Student: The target is a gamma-glutamylcyclotransferase AIG2-like domain-containing protein from Cyanophyceae.

Its sequence is: MADSRQHFFVYGTLKPGYRGFHQFCQAHNPHIQPAQTSGRIYHLPQAGYPAMTKESGRVRGILLIFENVPGLMATLDDYEGYNPQAAPDQNHYQRIWQRVWSLSGADLGGAWVYVMGLERVKREHGQWLPNGEWPKI

The starting minibinder is: DEERRRRILEIYERGVVEIAEIARKNPAYREDAEYYRRFARILFEFQEKMDYILENGEGDPEEVAREHIAKVRAL

Predicted starting complex, target first:
């Protein structure tokens, strides 16, 4: 069955209340669901925003569900610095598809997630956030 | 302990969903930057208080949710 809705798991500046959501998501009025997914999250101190890796762990964020917004993927890919035609080492983030759950553990299906390679996180001096949530004070 | 934590998480996620739904249904949500900023503050405060309850095991999560839902309704 084709689902034309676009599902994004966001954990940084695309979360509701942050600048990326306001700039790129708010006008499309997506559904918002607190969620979690597999991975590990770091704060990048020079950049001032987070990066998630595919390492084992849990990351807390928000599932955004958009109702088939034209050009959304290209807009978010540009914001995250992802070009699907470029080699992985030429991209700031990669966009992958993976399963997400509610905070209480219910399966919410799959969503797009922007992840960063561990080698780049290390070059950016990433600071692991052990609670799985950004920003963590 | 695990049952209480799960109950708090259910209230937490339902609260975020309801706060966001109330806000997104208000025309000011997309039209008024001050409205959006107030909504965001309510959402952040709700989450901070719910995180405190989860971390410390004390507090009334349902009261916190009712309070913040009322705040966003009043915008």
């Amino acid at each position: 069955m084709a689902d034309s809705r676009q599902h994004f798991f966001v954990y940084g500046t695309l979360k509701p209340g942050y600048r990326g959501f306001h700039q790129f998501c708010q006008a499309h009025n997506p559904h918002i669901q607190p969620a979690q997914t597999s991975g590990r999250i770091y704060h990048l101190p020079q950049a001032g925003y987070p990066a998630m890796t595919k390492e084992s762990g849990r990351v807390r964020g928000i599932l955004l569900i958009f109702e088939n917004v034209p050009g959304l993927m290209a807009t978010l890919d540009d914001y995250e610095g992802y070009n699907p035609q470029a080699a992985p080492d030429q991209n700031h983030y990669q966009r992958i598809w993976q399963r997400v759950w509610s905070l209480s553990g219910a399966d919410l299906g799959g969503a797009w997630v922007y992840v960063m390679g561990l080698e780049r996180v290390k070059r950016e001096h990433g600071q692991w956030l052990p609670n799985g949530e950004w920003p963590k004070i | 302990d695990e049952e209480r934590r799960r109950r708090i998480l259910e209230i937490y996620e339902r609260g975020v969903v309801e706060i966001a739904e109330i806000a997104r249904k208000n025309p000011a949500y997309r039209e008024d930057a001050e409205y959006y900023r107030r909504f965001a503050r309510i959402l952040f405060e709700f989450q901070e208080k719910m995180d405190y309850i989860l971390e410390n095991g004390e507090g009334d999560p349902e009261e916190v949710a009712r309070e913040h839902i009322a705040k966003v309704r009043a915008l």

Tutor: The complexes are computer models, and every binding outcome is predicted from them rather than measured.

Student: What happens in the first step, with L9→F, E13→K, E21→L and L43→Y in the binder?

Tutor: It ranks far below the start, which remains the running best. Originally, the binder's first helix sets L9 against target L103, while E13 hydrogen-bonds to target S104 and the L103 backbone. Binder E21 grazes target H31, and L43, in the third helix, meets target P16. The variant cannot be placed reliably, so no single change can be blamed.

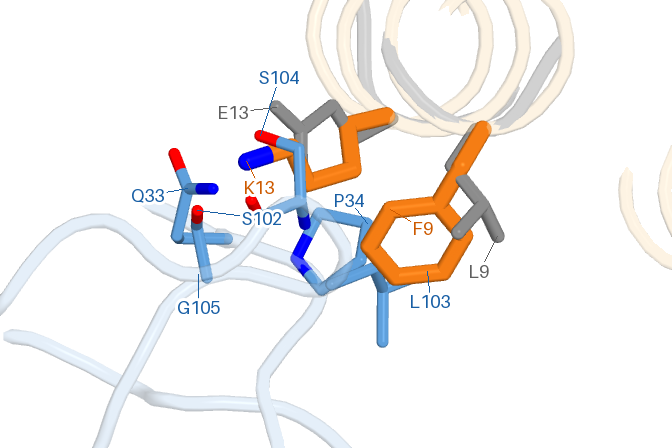
E13→K and L9→F are overlaid on the earlier pose, with old side chains gray, new ones orange, and target residues including P34, L103 and S104 blue. Throughout, dashed lines are the polar contacts of just the one model drawn; the discussion ignores those that don't recur across predictions.

Student: What about V16→I, Y29→G, A40→H and E55→K?

Tutor: These also rank far worse. In the start, binder V16, Y29 and A40 rest against target P34, Q26 and G17 respectively, and E55 forms a salt bridge with target K136. Losing a ring, crowding a close contact or reversing a charge could each hurt, but there is no trustworthy pose to check.

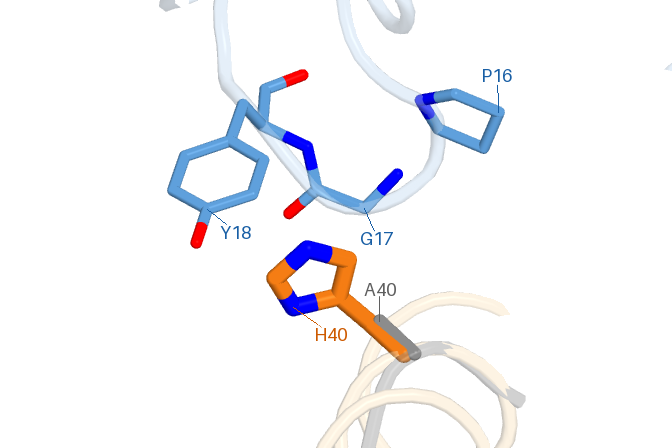
A40→H is overlaid on the earlier pose beside target P16, G17 and Y18.

Student: And E13→A, A40→S, L43→V and Q47→E?

Tutor: Together they are predicted to weaken binding greatly. Alanine cannot make E13's side-chain hydrogen bonds, and the changes at 40 and 43 alter residues facing target G17 and P16. Binder Q47 has no stable partner to lose. Again the variant's placement is uncertain, and so is the cause.

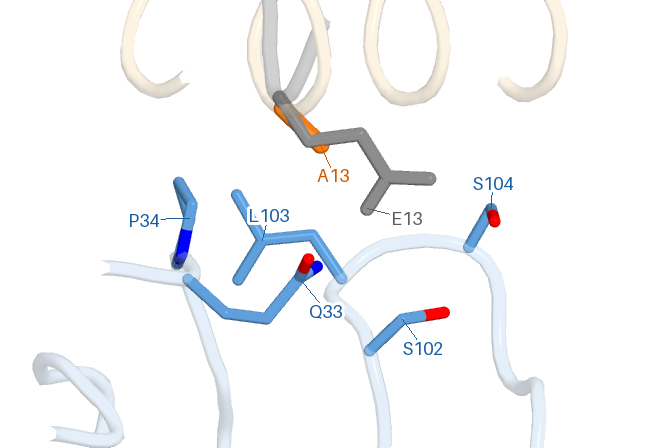
E13→A is superimposed on the earlier pose near target P34, L103 and S104.

Student: What does F44→L do alone?

Tutor: It ranks far higher and becomes the running best. Like phenylalanine, this third-helix leucine lies against target loop residues G17 and Y18. Elsewhere, binder E13 gains contacts with target Q33 and S102, and R24 with target P30, while binder Y36 and A40 stop pressing on G17. The smaller hydrophobic side chain may let the helices settle more comfortably.

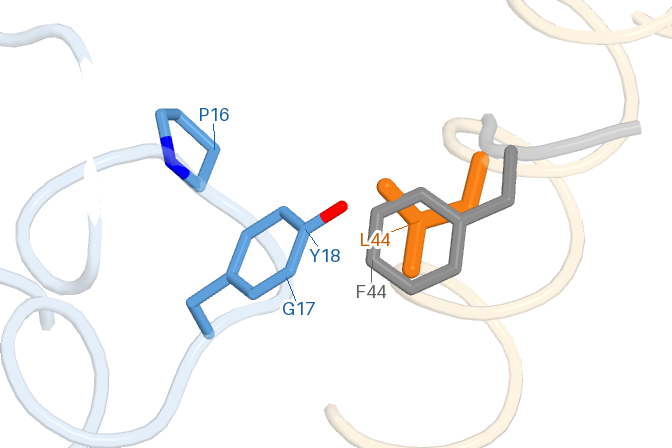
F44→L is shown beside target P16, G17 and Y18.

Student: With L44 kept, how do D1→M, R14→K, Q47→M and N56→H fare?

Tutor: They rank lower and are dropped. Binder positions 1, 14 and 56 have no lasting contact before or after, and 47 only brushes target I62 either way. Binder E13 loses its new contacts with target Q33 and S102, but the changed residues' own contacts don't explain the decline.

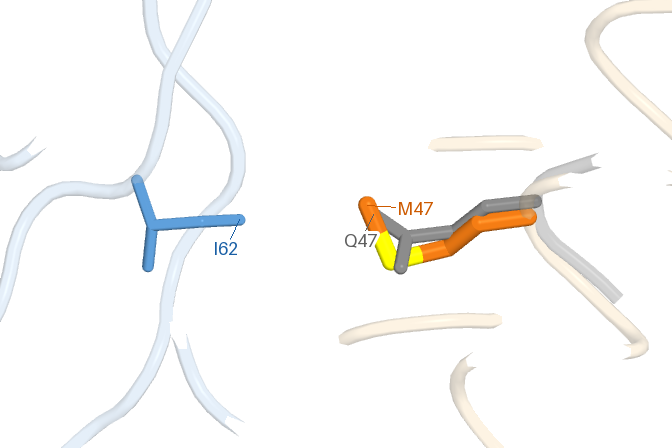
Q47→M appears next to target I62.

Student: Next are L9→I, E13→L, V16→I and R24→Q.

Tutor: That step ranks far below the running best. The binder shifts, taking position 9 from target L103 to N131 and E133, and position 16 away from target P34. Binder L13 touches target R60 and L103 without glutamate's hydrogen bonds, while Q24 holds target N29 and P30 but loses H31. Losing polar anchors plausibly lets the first helix slide.

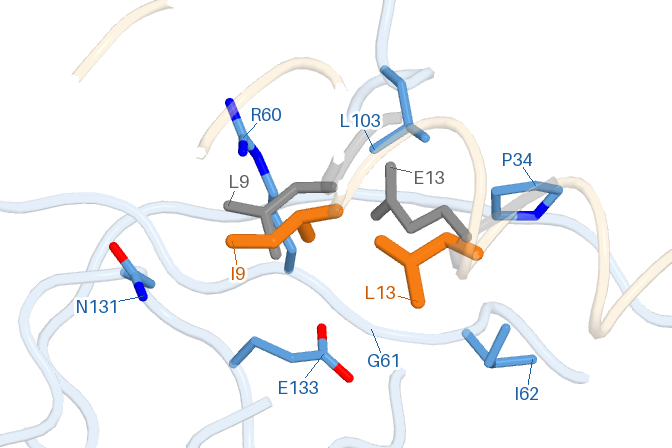
E13→L and L9→I are shown near target R60, L103, N131 and E133, with the old binder overlaid on the new pose.

Student: What about R24→Y by itself?

Tutor: This is predicted to strengthen binding, giving a new running best. Tyrosine gives up much of arginine's hydrogen bonding, but lies against target loop residues N29 and P30 and still bonds to the P30 backbone. Binder L9, V17 and Q47 gain contacts with target S104, H31 and E133 respectively, although Y12 loses its bond to target R60. The benefit may come from the ring's fit or from those wider adjustments.

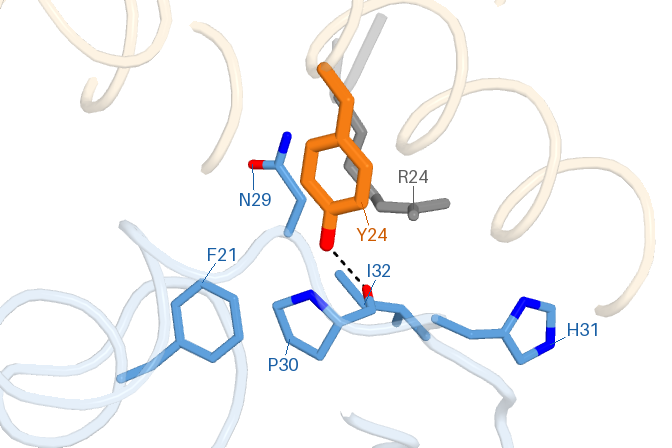
R24→Y is shown with target N29, P30 and H31.

Student: How does E13→D do on that design?

Tutor: It ranks far worse. Glutamate hydrogen-bonds to the target's S104 side chain and the backbone of L103 and S104, whereas aspartate only skims that loop. The charge is unchanged but the side chain is a carbon shorter, suggesting that it falls short in this setting.

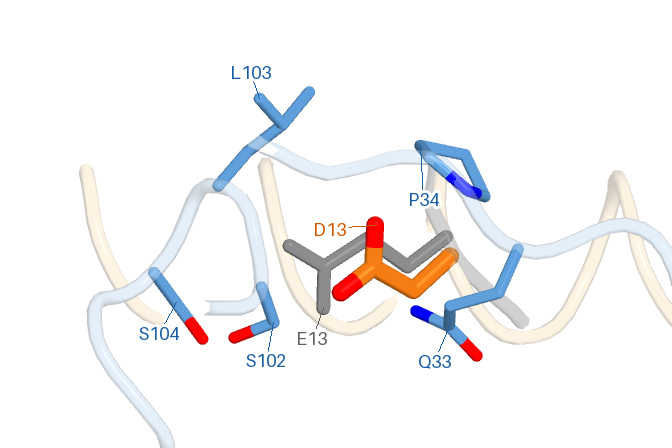
E13→D is shown beside target S102, L103 and S104.

Student: And A20→M?

Tutor: The ranking falls sharply, so alanine stays. Both residues sit against I32 on a target strand, but with methionine, binder E13, R30 and Y36 lose close contact with target L103, A27 and F21 respectively. Binder L43 does gain target P16. The longer side chain probably wedges apart surfaces that alanine lets meet.

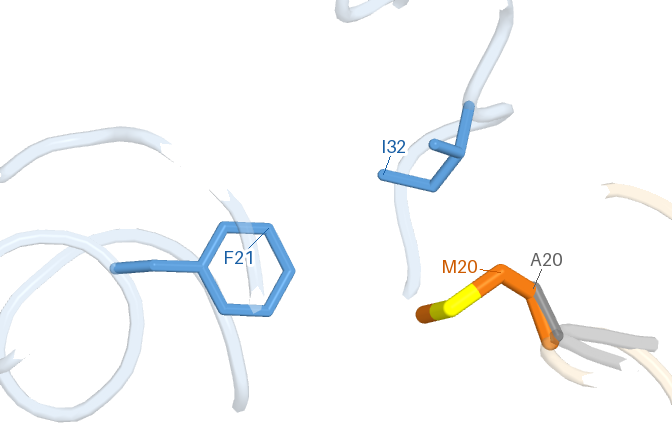
A20→M appears with target F21 and I32.

Student: What comes of E13→D, V17→I, Y24→R and Q47→M together?

Tutor: The combination ranks higher, and all four changes enter the running best. Binder D13 now hydrogen-bonds to target S102 and S104 and to the backbone of L103 and S104. Position 17 moves from target H31 to Q33, and the restored R24 bonds to target N29, P30 and H31. Binder E21 also gains a bond to H31, while M47 gives up glutamine's contacts with target R60 and E133.

Student: Why does aspartate behave differently here?

Tutor: Its companions may seat the first helix where a shorter side chain can reach the loop. That is an inference, and no one change can take the credit. A substitution's value can depend on the rest of the design.

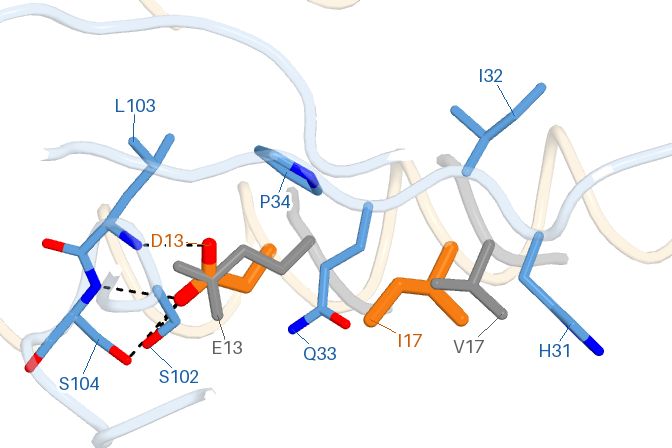
E13→D and V17→I are shown with target H31, Q33, S102, L103 and S104.

Student: From there, what about Y12→D, Y36→H, L44→E and D51→Q?

Tutor: Predicted binding is much weaker. In the third helix, H36 keeps target F21 and Q26 but loses tyrosine's contact with H22 and its bond to the G17 backbone. Binder D12 gains a salt bridge with target R60, while position 51 trades its own for a hydrogen bond. Binder E44 puts a charge near target Y18. The new salt bridge apparently cannot offset the rest.

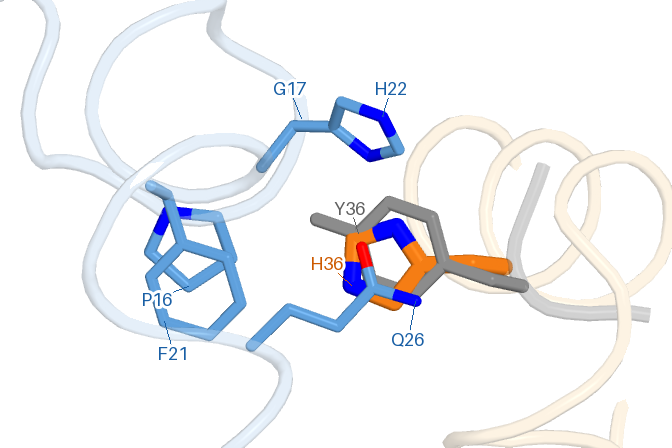
Y36→H is shown among target G17, F21, H22 and Q26.

Student: How about E10→D, A20→L, Y36→H and F39→I?

Tutor: These rank far lower as well. The binder repositions, with H36 leaving tyrosine's site for target N29 and P30, and L20 meeting target H31 instead of I32. Binder D10 scarcely reaches target S104, and position 39 loses its faint touch on I32. Bulk at 20 and shorter reach at 36 are plausible causes, though neither is isolated here.

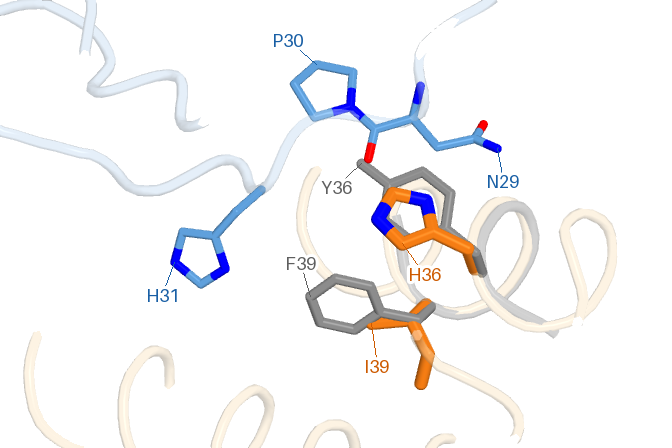
Y36→H and F39→I appear with target N29, P30 and H31, with the old binder overlaid on the new pose.

Student: What follows from Y12→W, D13→E, R30→A and Y36→E?

Tutor: The design ranks far worse than the running best. Binder W12 keeps the contact with target L103, but E13 bonds only to target S104. In the second helix, A30 loses arginine's bond to the target's A27 backbone. Binder E36 bonds to target H22 but gives up F21 and G17, so several anchors seem to erode at once.

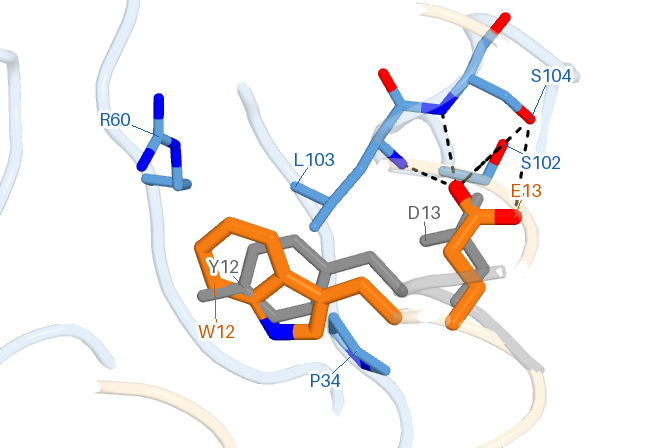
D13→E and Y12→W are shown near target R60, S102, L103 and S104.

Student: And D13→M, I17→A, R30→F and Y36→A?

Tutor: This step is predicted to weaken binding severely. It removes the side chains that hydrogen-bond to the target's S102–S104 loop, A27 and G17, and trims the one resting on target Q33. No dependable pose emerges, so their separate costs are unknown.

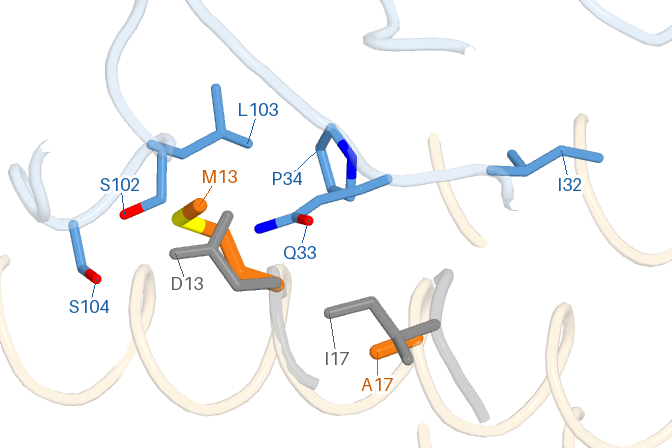
D13→M and I17→A are overlaid on the earlier pose near target Q33, S102 and S104.

Student: What does D13→T do on its own?

Tutor: It ranks far lower. Aspartate's hydrogen bonds vanish, and threonine merely grazes target Q33, P34 and L103. Polarity alone seems insufficient: a well-placed carboxylate can accept bonds from serine hydroxyls and backbone amides together, which threonine's lone hydroxyl is unlikely to match.

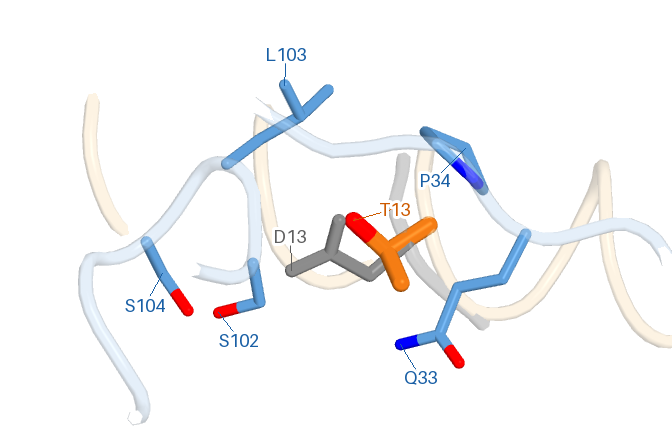
D13→T appears beside target Q33, P34 and S102–S104.

Student: And E10→R?

Tutor: The ranking is essentially unchanged, so the running best keeps E10. Either side chain lies against target S104. Binder E55 gains a salt bridge with target K136, while E21 loses its bond to target H31. Charge seems to matter little at position 10.

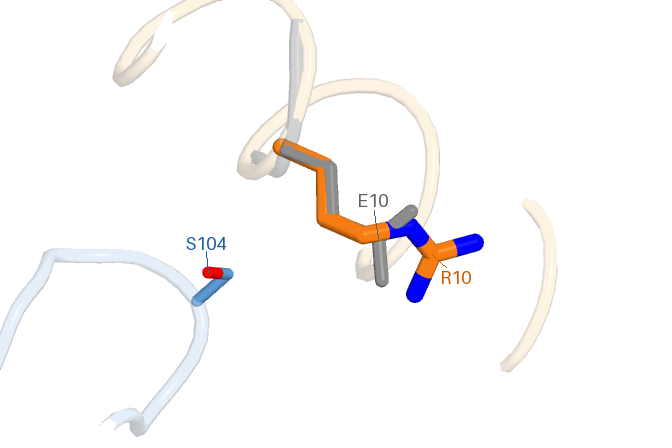
E10→R is shown next to target S104.

Student: Which design is best overall?

Tutor: The one carrying E13→D, V17→I, F44→L and Q47→M, with arginine back at 24. It ranks far above the start, and its interface is modelled with confidence.

Its sequence is: DEERRRRILEIYDRGVIEIAEIARKNPAYREDAEYYRRFARILLEFMEKMDYILENGEGDPEEVAREHIAKVRAL

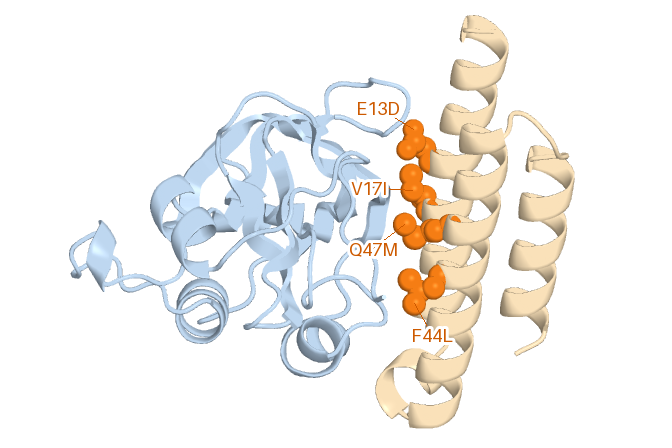
The final complex shows the target in pale blue and the binder in pale orange, with side chains that differ from the start as orange spheres.

Student: So what does this target want from a binder?

Tutor: The predictions favor a carboxylate at binder position 13 that reaches the target's S102–S104 loop, with the surrounding residues apparently deciding between glutamate and aspartate. Along the same helix, they favor hydrophobic contact from L9 and Y12 to target L103, from V16 and I17 to target P34 and Q33, and from a small A20 to target I32. Position 24 should engage target N29 and P30, which arginine and tyrosine each do in a running best.

In the third helix, leucine is clearly preferred to phenylalanine at 44. The best design also keeps Y36 spanning target G17, F21, H22 and Q26, D51 paired with target R60, and second-helix Y29 and R30 on target Q26 and A27, though these are only ever changed alongside others. The predictions argue against bulk at 20, against losing the acid at 13 and, less directly, against replacing the tyrosine at 36.